Student: How does a small helical binder grip a site that mixes exposed aromatic rings with charged side chains? The target is a [ribosomal protein bS18]-alanine N-acetyltransferase from an Elusimicrobiota bacterium.

Target sequence: MVKQKIEIKKVQLSFLDEIYEIEKENFKVCWSKEFIHFNIQLPEYIRKFYVAVDSENNKIVGYIICWVSGNFAHIYNISVKKEYQNCGIGSYLIKYLIEDLKKDGVTSVTLEVRKSNTKAIHLYKKYRFVEVKVLPKFYPDGEDAIYMMKEIS

Starting binder, 66 residues: DVEIEKALLKDQREILELVSNHGSDAEEEILEMFERVKKEFPDASERIQFLIKRLVRVIKLFLANQ

Folding the sequences together gives this model.
């Protein structure tokens, strides 16, 4: 196993291309570079957008996007570069986000996940997300989503 | 698809302005905008349709939690 020194940083416009490559790698239906660019430029009071950086190689290896309204938040995307998966990076991104949301007074955070993505579901349950309901045929290929929620106290 | 995406990005800037003012009226205007985009671009690619679906769902969740 490769030991990596991973830092979590706020997104910057200069990270756009690397984020887009991770998005294309991990999602069949992905955001365009232009849409990611727009989300980078949104103000932080309505959007949390963090990257995981492999500081030895100065590479963006993961990211998380969360939208915020009042005391409620929704994780829109979380993604980790395939060769860096199963190294705890997803956990670090989620942990960092939850602590930041707590500081902002957010009391609940939600997400959708493919029913078949058992690794992601396991990760979210580790952070005390619970399954709330099934969203039938949510994804374009007809797969159901699981809608999950975490209370932040 | 490029023209549809440009229209969606333009609407997203309006969304940013409306959300920054905070309030249920602002979020209802955002939903009406997305419904207008769906009506204007019924042939939108599967990608754009899914993106709109996700955005509408998030706005509805925010409205329900006010």
């Amino acid at each position: 196993m490769v030991k990596q020194k991973i830092e979590i940083k706020k997104v910057q416009l200069s990270f756009l291309d690397e984020i887009y490559e991770i998005e294309k790698e991990n999602f069949k239906v992905c955001w365009s570079k232009e849409f990611i660019h727009f989300n980078i430029q949104l103000p932080e009071y309505i959007r949390k957008f963090y990257v995981a950086v492999d500081s030895e190689n100065n590479k963006i290896v993961g990211y998380i996007i969360c939208w915020v309204s009042g005391n409620f938040a929704h994780i829109y995307n979380i993604s980790v570069k395939k060769e860096y998966q199963n190294c705890g990076i997803g956990s670090y991104l989620i942990k960092y986000l939850i602590e930041d949301l707590k500081k902002d007074g957010v009391t609940s955070v939600t997400l959708e996940v493919r029913k078949s993505n058992t690794k992601a579901i396991h990760l979210y349950k580790k952070y005390r997300f619970v399954e709330v309901k099934v969203l039938p045929k949510f994804y374009p290929d007809g797969e159901d989503a699981i809608y999950m929620m975490k209370e932040i106290s | 698809d490029v023209e549809i995406e440009k229209a969606l990005l333009k609407d997203q800037r309006e969304i940013l302005e409306l959300v920054s003012n905070h309030g249920s009226d602002a979020e209802e205007e955002i939903l009406e905008m997305f419904e207008r985009v769906k009506k204007e671009f019924p042939d939108a690619s599967e990608r754009i349709q899914f993106l709109i679906k996700r955005l509408v769902r998030v706005i509805k969740l925010f409205l329900a939690n006010q």

Tutor: It has to cover the rings without burying charges that lack partners. Here it starts by presenting mainly its first and third helices. Every structure and change in binding we discuss is computed, not measured. Each mutant is compared with the reference, the best design so far.

Student: Binder R47 lies against target V29. R54 touches target Y76 and F138, and hydrogen-bonds to N77 and the Y76 backbone. What does R47→Y/R54→K do?

Tutor: It ranks about the same, so the reference stays. Y47 spreads along target V29 to S32 and hydrogen-bonds to S32. K54 gives up arginine's hydrogen bonds but touches target W31 and forms a salt bridge with E112. Gains and losses may cancel.

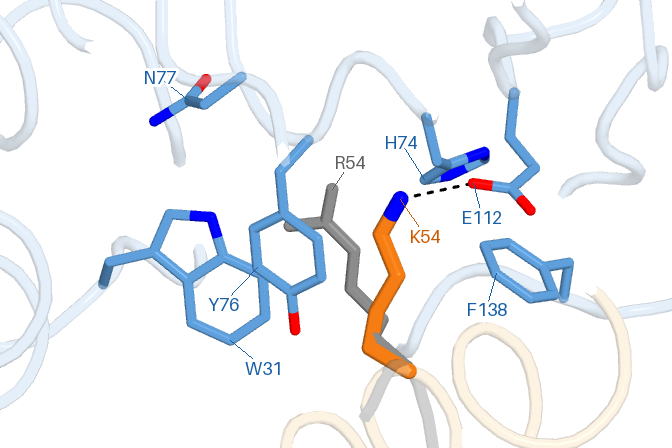
R54→K near target W31, Y76 and E112, with the old side chain gray, the new one orange and target residues blue. Each close-up shows one of several predicted models, with close polar atoms joined by dashes; the text counts only contacts that most of the models share.

Student: Neither V19 in the binder's first helix nor F34 in its second has a steady target contact. What about V19→L/F34→L?

Tutor: The modelled interface improves greatly, and this becomes the reference. L19 just grazes target S69, L34 makes no lasting contact, and binder R54 gains a salt bridge to target E112. So little new contact hardly explains the gain. The helices may settle together better, as leucine suits a helix more than valine, but neither edit is isolated.

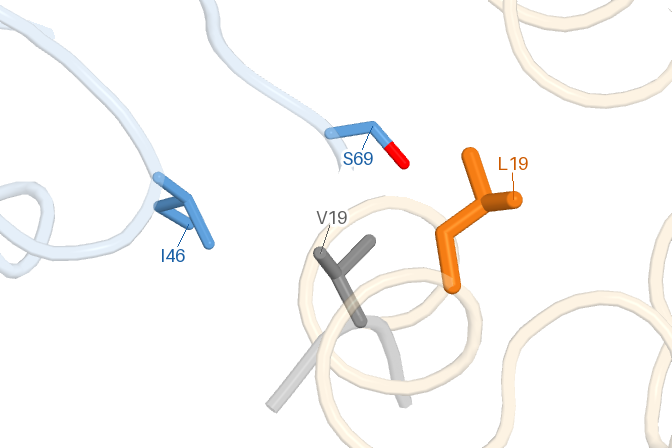
V19→L near target I46 and S69.

Student: In the binder's third helix, F50 sits against target W31, F138, Y139 and P140, and L61 against F72 and Y147. How does F50→S/L61→R fare?

Tutor: It ranks far worse, with no reliable bound arrangement. Serine probably leaves the ring-lined patch uncovered, while arginine brings charge to an oily contact. Either could be responsible.

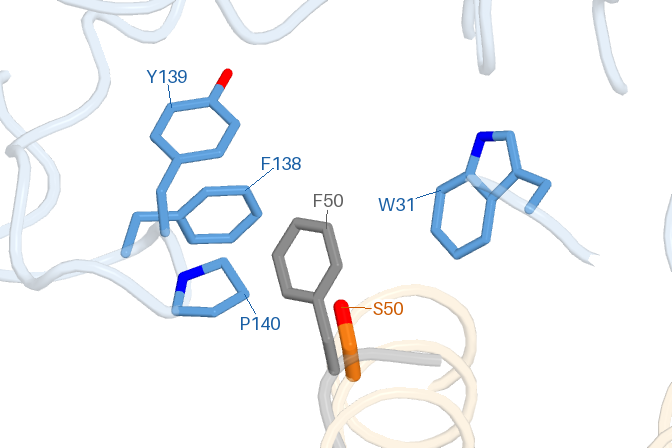
F50→S, overlaid on the reference pose, with target W31, F138, Y139 and P140.

Student: Binder L16 meets target L42, I46 and W67, while F62 lies across W67 to S69 and F72 to H74. And L16→I/F62→Y?

Tutor: Predicted affinity falls sharply, and the binder cannot be placed with confidence. Both edits look conservative, but isoleucine branches near the backbone and tyrosine adds a hydroxyl needing room and a partner. One or both sites may be too snug for that.

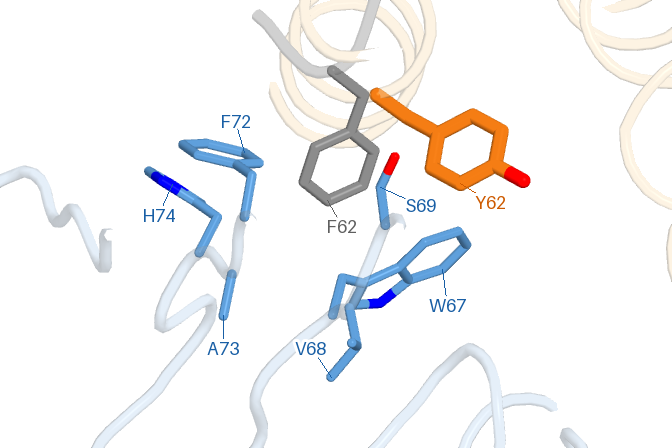
F62→Y among target W67, S69, F72 and H74.

Student: Take F50→Y/R54→G. Binder F50 covers the patch by target P140, and R54 touches target W31, Y76 and F138 while pairing with E112.

Tutor: The mutant underperforms badly in silico, leaving its position uncertain. Glycine removes the salt bridge and packing and tends to loosen helices, which could suffice. Tyrosine's own effect stays unknown.

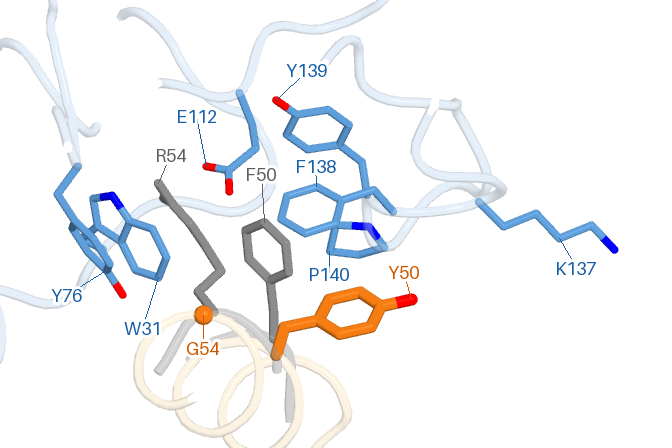
F50→Y/R54→G, overlaid on the reference pose, near target W31, Y76, E112 and F138.

Student: Binder R57 pairs with target E112 and touches L135 and Y147, though it lies near the positive K133. F62 rests by target W67 and F72. What comes of R57→I/F62→W?

Tutor: The modelled interface deteriorates severely, and no trustworthy pose emerges. Isoleucine cannot pair with a carboxylate, and tryptophan may be too bulky, though the two effects cannot be separated.

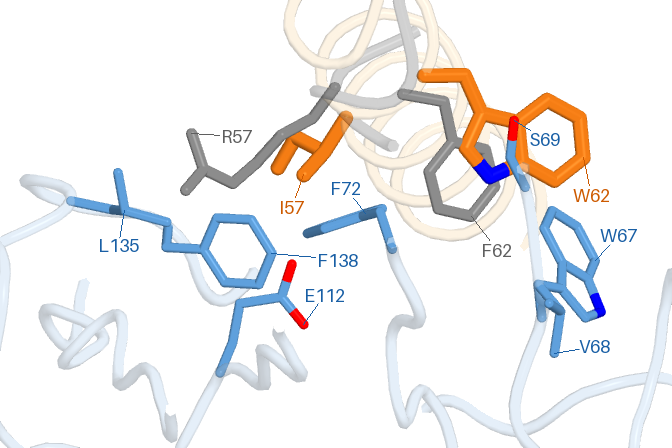
R57→I/F62→W near target W67, F72, E112 and L135.

Student: Binder Q12 only brushes target F35, F38 and W67, and R57 still bridges to target E112. What about Q12→M/R57→H?

Tutor: Predicted affinity rises, and both edits enter the reference. M12 settles against target F38, as does binder L16, while binder R13 reaches target L42. H57 hydrogen-bonds to target E112 and touches F138, without the like-charge contact to K133. Nonpolar methionine plausibly suits the F38 ring, but the credit could belong to either edit.

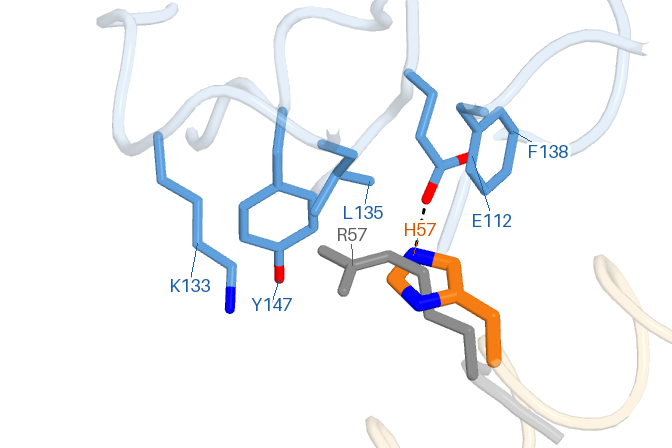
R57→H among target E112, K133, L135, F138 and Y147.

Student: Binder E46 leans on target P140, and H57 has that bond to target E112. How does E46→A/H57→E do?

Tutor: The modelled interaction gets weaker. Neither new residue holds a steady contact, and binder K53 loses its hydrogen bond to the target K137 backbone. Glutamate is probably repelled by target E112, and alanine may be too short to reach P140.

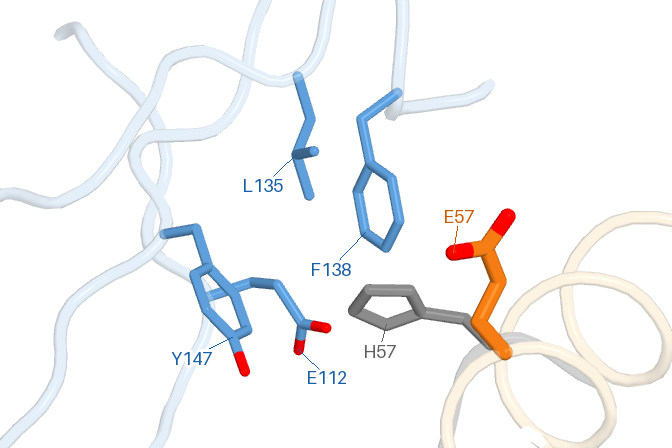
H57→E near target E112 and F138.

Student: Binder F62 spans the target strands bearing W67 and H74, and Q66, at the chain's end, hydrogen-bonds to target S69. And F62→S/Q66→V?

Tutor: That ranks worse. S62 hydrogen-bonds to target S69 and still touches F72, but loses the rest of the ring's footprint, while V66 has no stable contact. The new bond apparently cannot repay what the pair gives up.

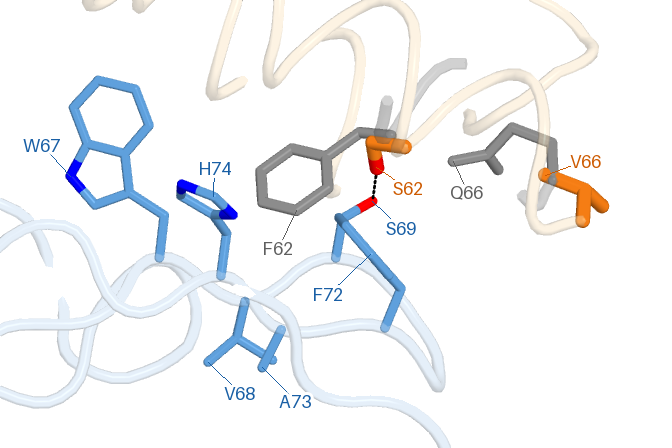
F62→S/Q66→V near target W67, S69, F72 and H74.

Student: Binder L16 now nestles among target F38, L42, I46 and W67, and L51 touches W31 and F35. What does L16→N/L51→Y give?

Tutor: A steep fall in predicted affinity, with no dependable placement. Asparagine puts a polar amide into a greasy cluster, and tyrosine may crowd the rings beside position 51. Either might do the damage.

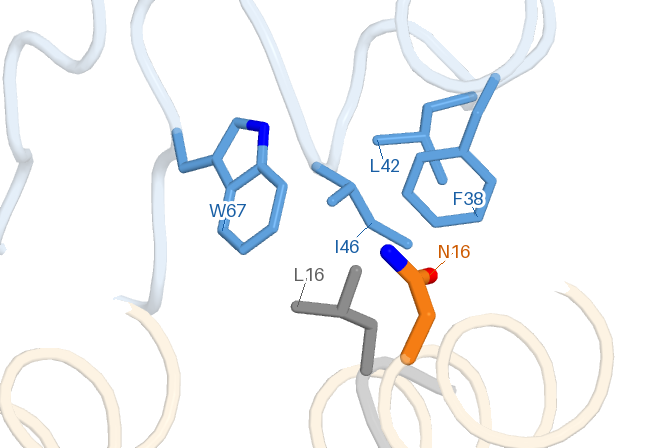
L16→N, overlaid on the reference pose, among target F38, L42, I46 and W67.

Student: What about F62→M alone, replacing the ring that covers target W67 to S69 and F72 to H74?

Tutor: The ranking is essentially unchanged, and the reference keeps F62. Methionine retains target W67, S69 and F72, although it loses V68, A73 and H74. This suggests the position needs nonpolar bulk that fits, whether aromatic or not.

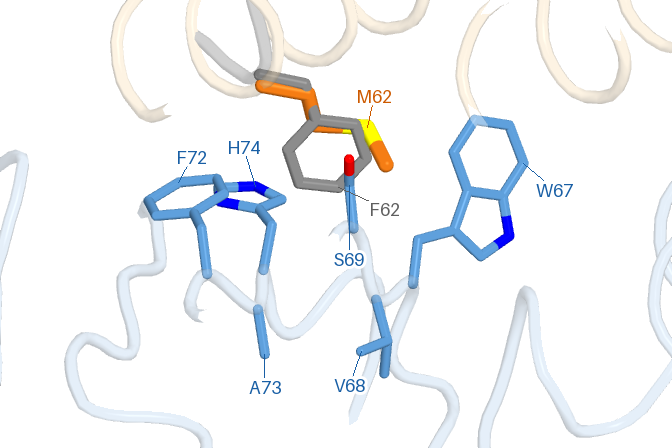
F62→M among target W67, S69, F72 and H74.

Student: Binder V2 scarcely reaches target E34, and E46 rests on target P140. And V2→N/E46→I?

Tutor: Predicted affinity holds level, so neither is kept. N2 has no persistent contact, and I46 takes over the packing on target P140. That contact seems not to need a charge.

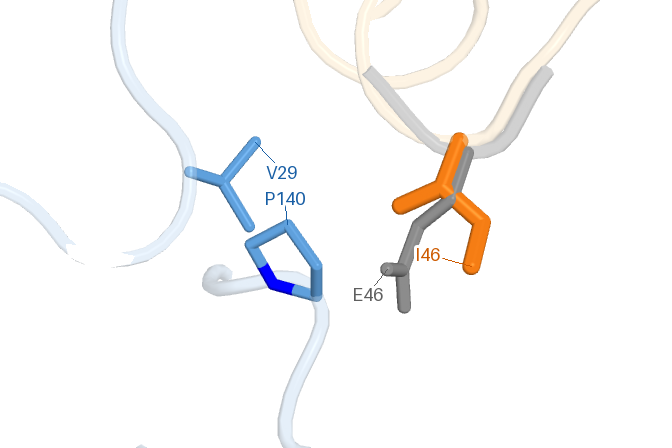
E46→I near target V29 and P140.

Student: Suppose R47→Y/R54→K is made on the present reference. Binder R47 touches target V29, and R54 touches target W31, Y76 and F138, bonding to the Y76 backbone and E112.

Tutor: Now it outperforms the reference in silico and replaces it. Y47 lies against target W31 and S32, hydrogen-bonding to the serine's side chain and backbone. K54 keeps the packing and salt bridge without the backbone bond. Binder L16 loses target F38, and binder E5 no longer sits close to the like-charged target E34. Perhaps lysine fits better with histidine at 57, but other positions have changed too. The same edits can fare differently in a different background.

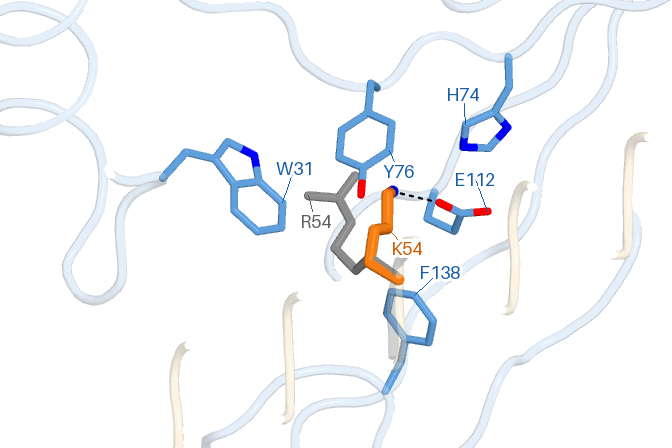
R54→K among target W31, Y76, E112 and F138.

Student: Binder L55 contacts target W67 and Y76. What happens with L55→F?

Tutor: The modelled interaction gets stronger, and F55 joins the reference. It keeps target W67 but not Y76, while binder L16 regains target F38. This edit stands alone, so the gain is its own. A broad ring may fit better against tryptophan, though the contacts do not establish that.

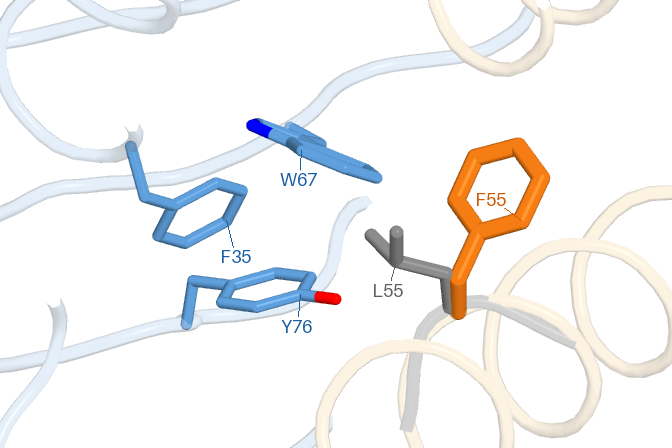
L55→F near target F35, W67 and Y76.

Student: Binder F55 rests on target W67, and N65 on target F72. How about F55→V/N65→L?

Tutor: The modelled interface deteriorates. Both new residues keep those partners, but binder M12 loses target F38 and binder L61 loses target F72. Valine may underfill the space and shift the helices, although L65 could contribute.

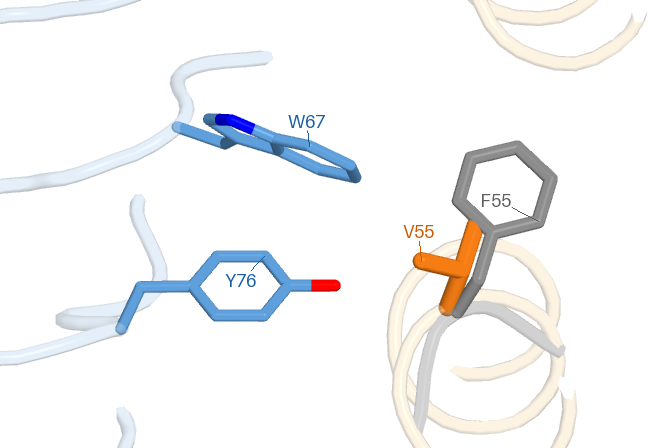
F55→V near target W67 and Y76.

Student: Binder L19 now sits against target S69. What of L19→M?

Tutor: It ranks about level, so L19 stays. Methionine only skims target S69, suggesting that this contact matters little.

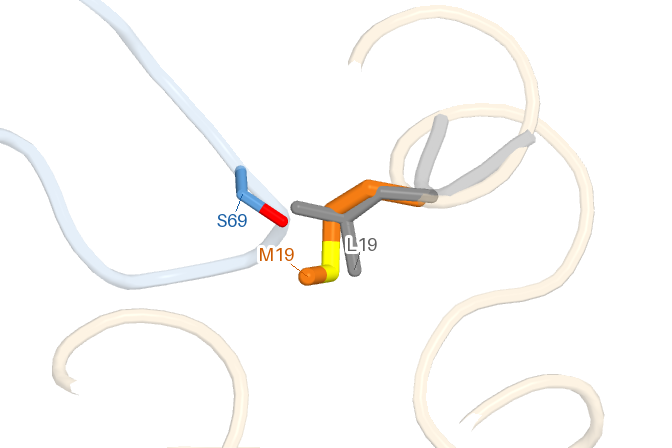
L19→M beside target S69.

Student: Binder S20 touches target Y45 and I46, and H57 bonds to target E112 and touches F138. What does S20→A/H57→R do?

Tutor: Predicted affinity barely moves, and the reference stands. A20 keeps serine's partners. R57 forms a salt bridge with target E112 and touches L135, F138 and Y147, but sits near K133 again, and binder L61 loses target F72. Histidine and arginine both appear workable here.

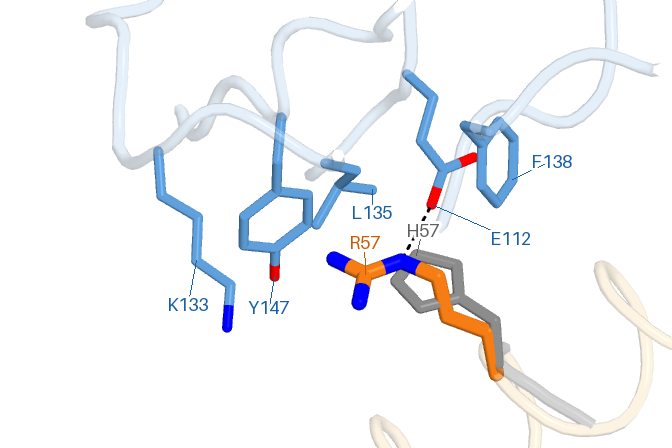
H57→R among target E112, K133, L135, F138 and Y147.

Student: Which design comes out best overall?

Tutor: The one carrying Q12→M/V19→L/F34→L/R47→Y/R54→K/L55→F/R57→H. It ranks far better than the start, and its interface is predicted with confidence.

Final binder: DVEIEKALLKDMREILELLSNHGSDAEEEILEMLERVKKEFPDASEYIQFLIKKFVHVIKLFLANQ

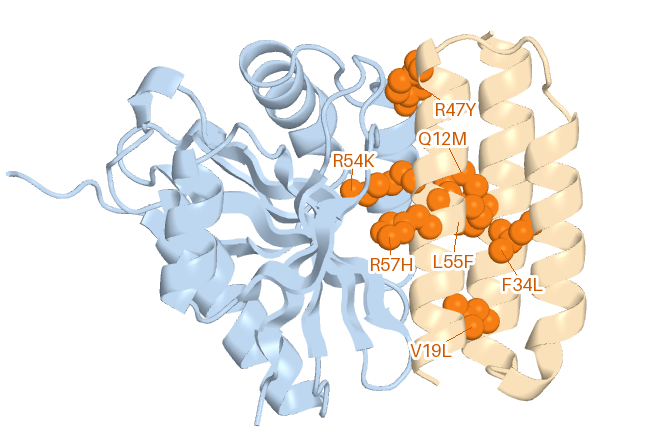
The final complex, with the target pale blue, the binder pale orange and side chains changed from the start as orange spheres.

Student: So what does this target want from a binder?

Tutor: The predictions favor well-fitted nonpolar side chains over its rings. In the binder's third helix, that means F50 by target F138 and P140, L51 by W31 and F35, F55 on W67, L61 by F72 and Y147, and phenylalanine or methionine at 62. In the first helix, they favor M12 and L16 around target F38. Leucines at binder 19 and 34 help as a pair, despite little direct contact.

They also favor polar partners for target E112, namely K54 with histidine or arginine at 57, and Y47 to bond with target S32. Binder positions 2, 20 and 46 look more forgiving.

The modelled losses argue against acid or isoleucine at binder 57, glycine at 54, valine at 55, polar replacements at 16, 50 or 61, and larger rings at 51 or 62. All of those come from paired edits, so each individual warning remains an inference.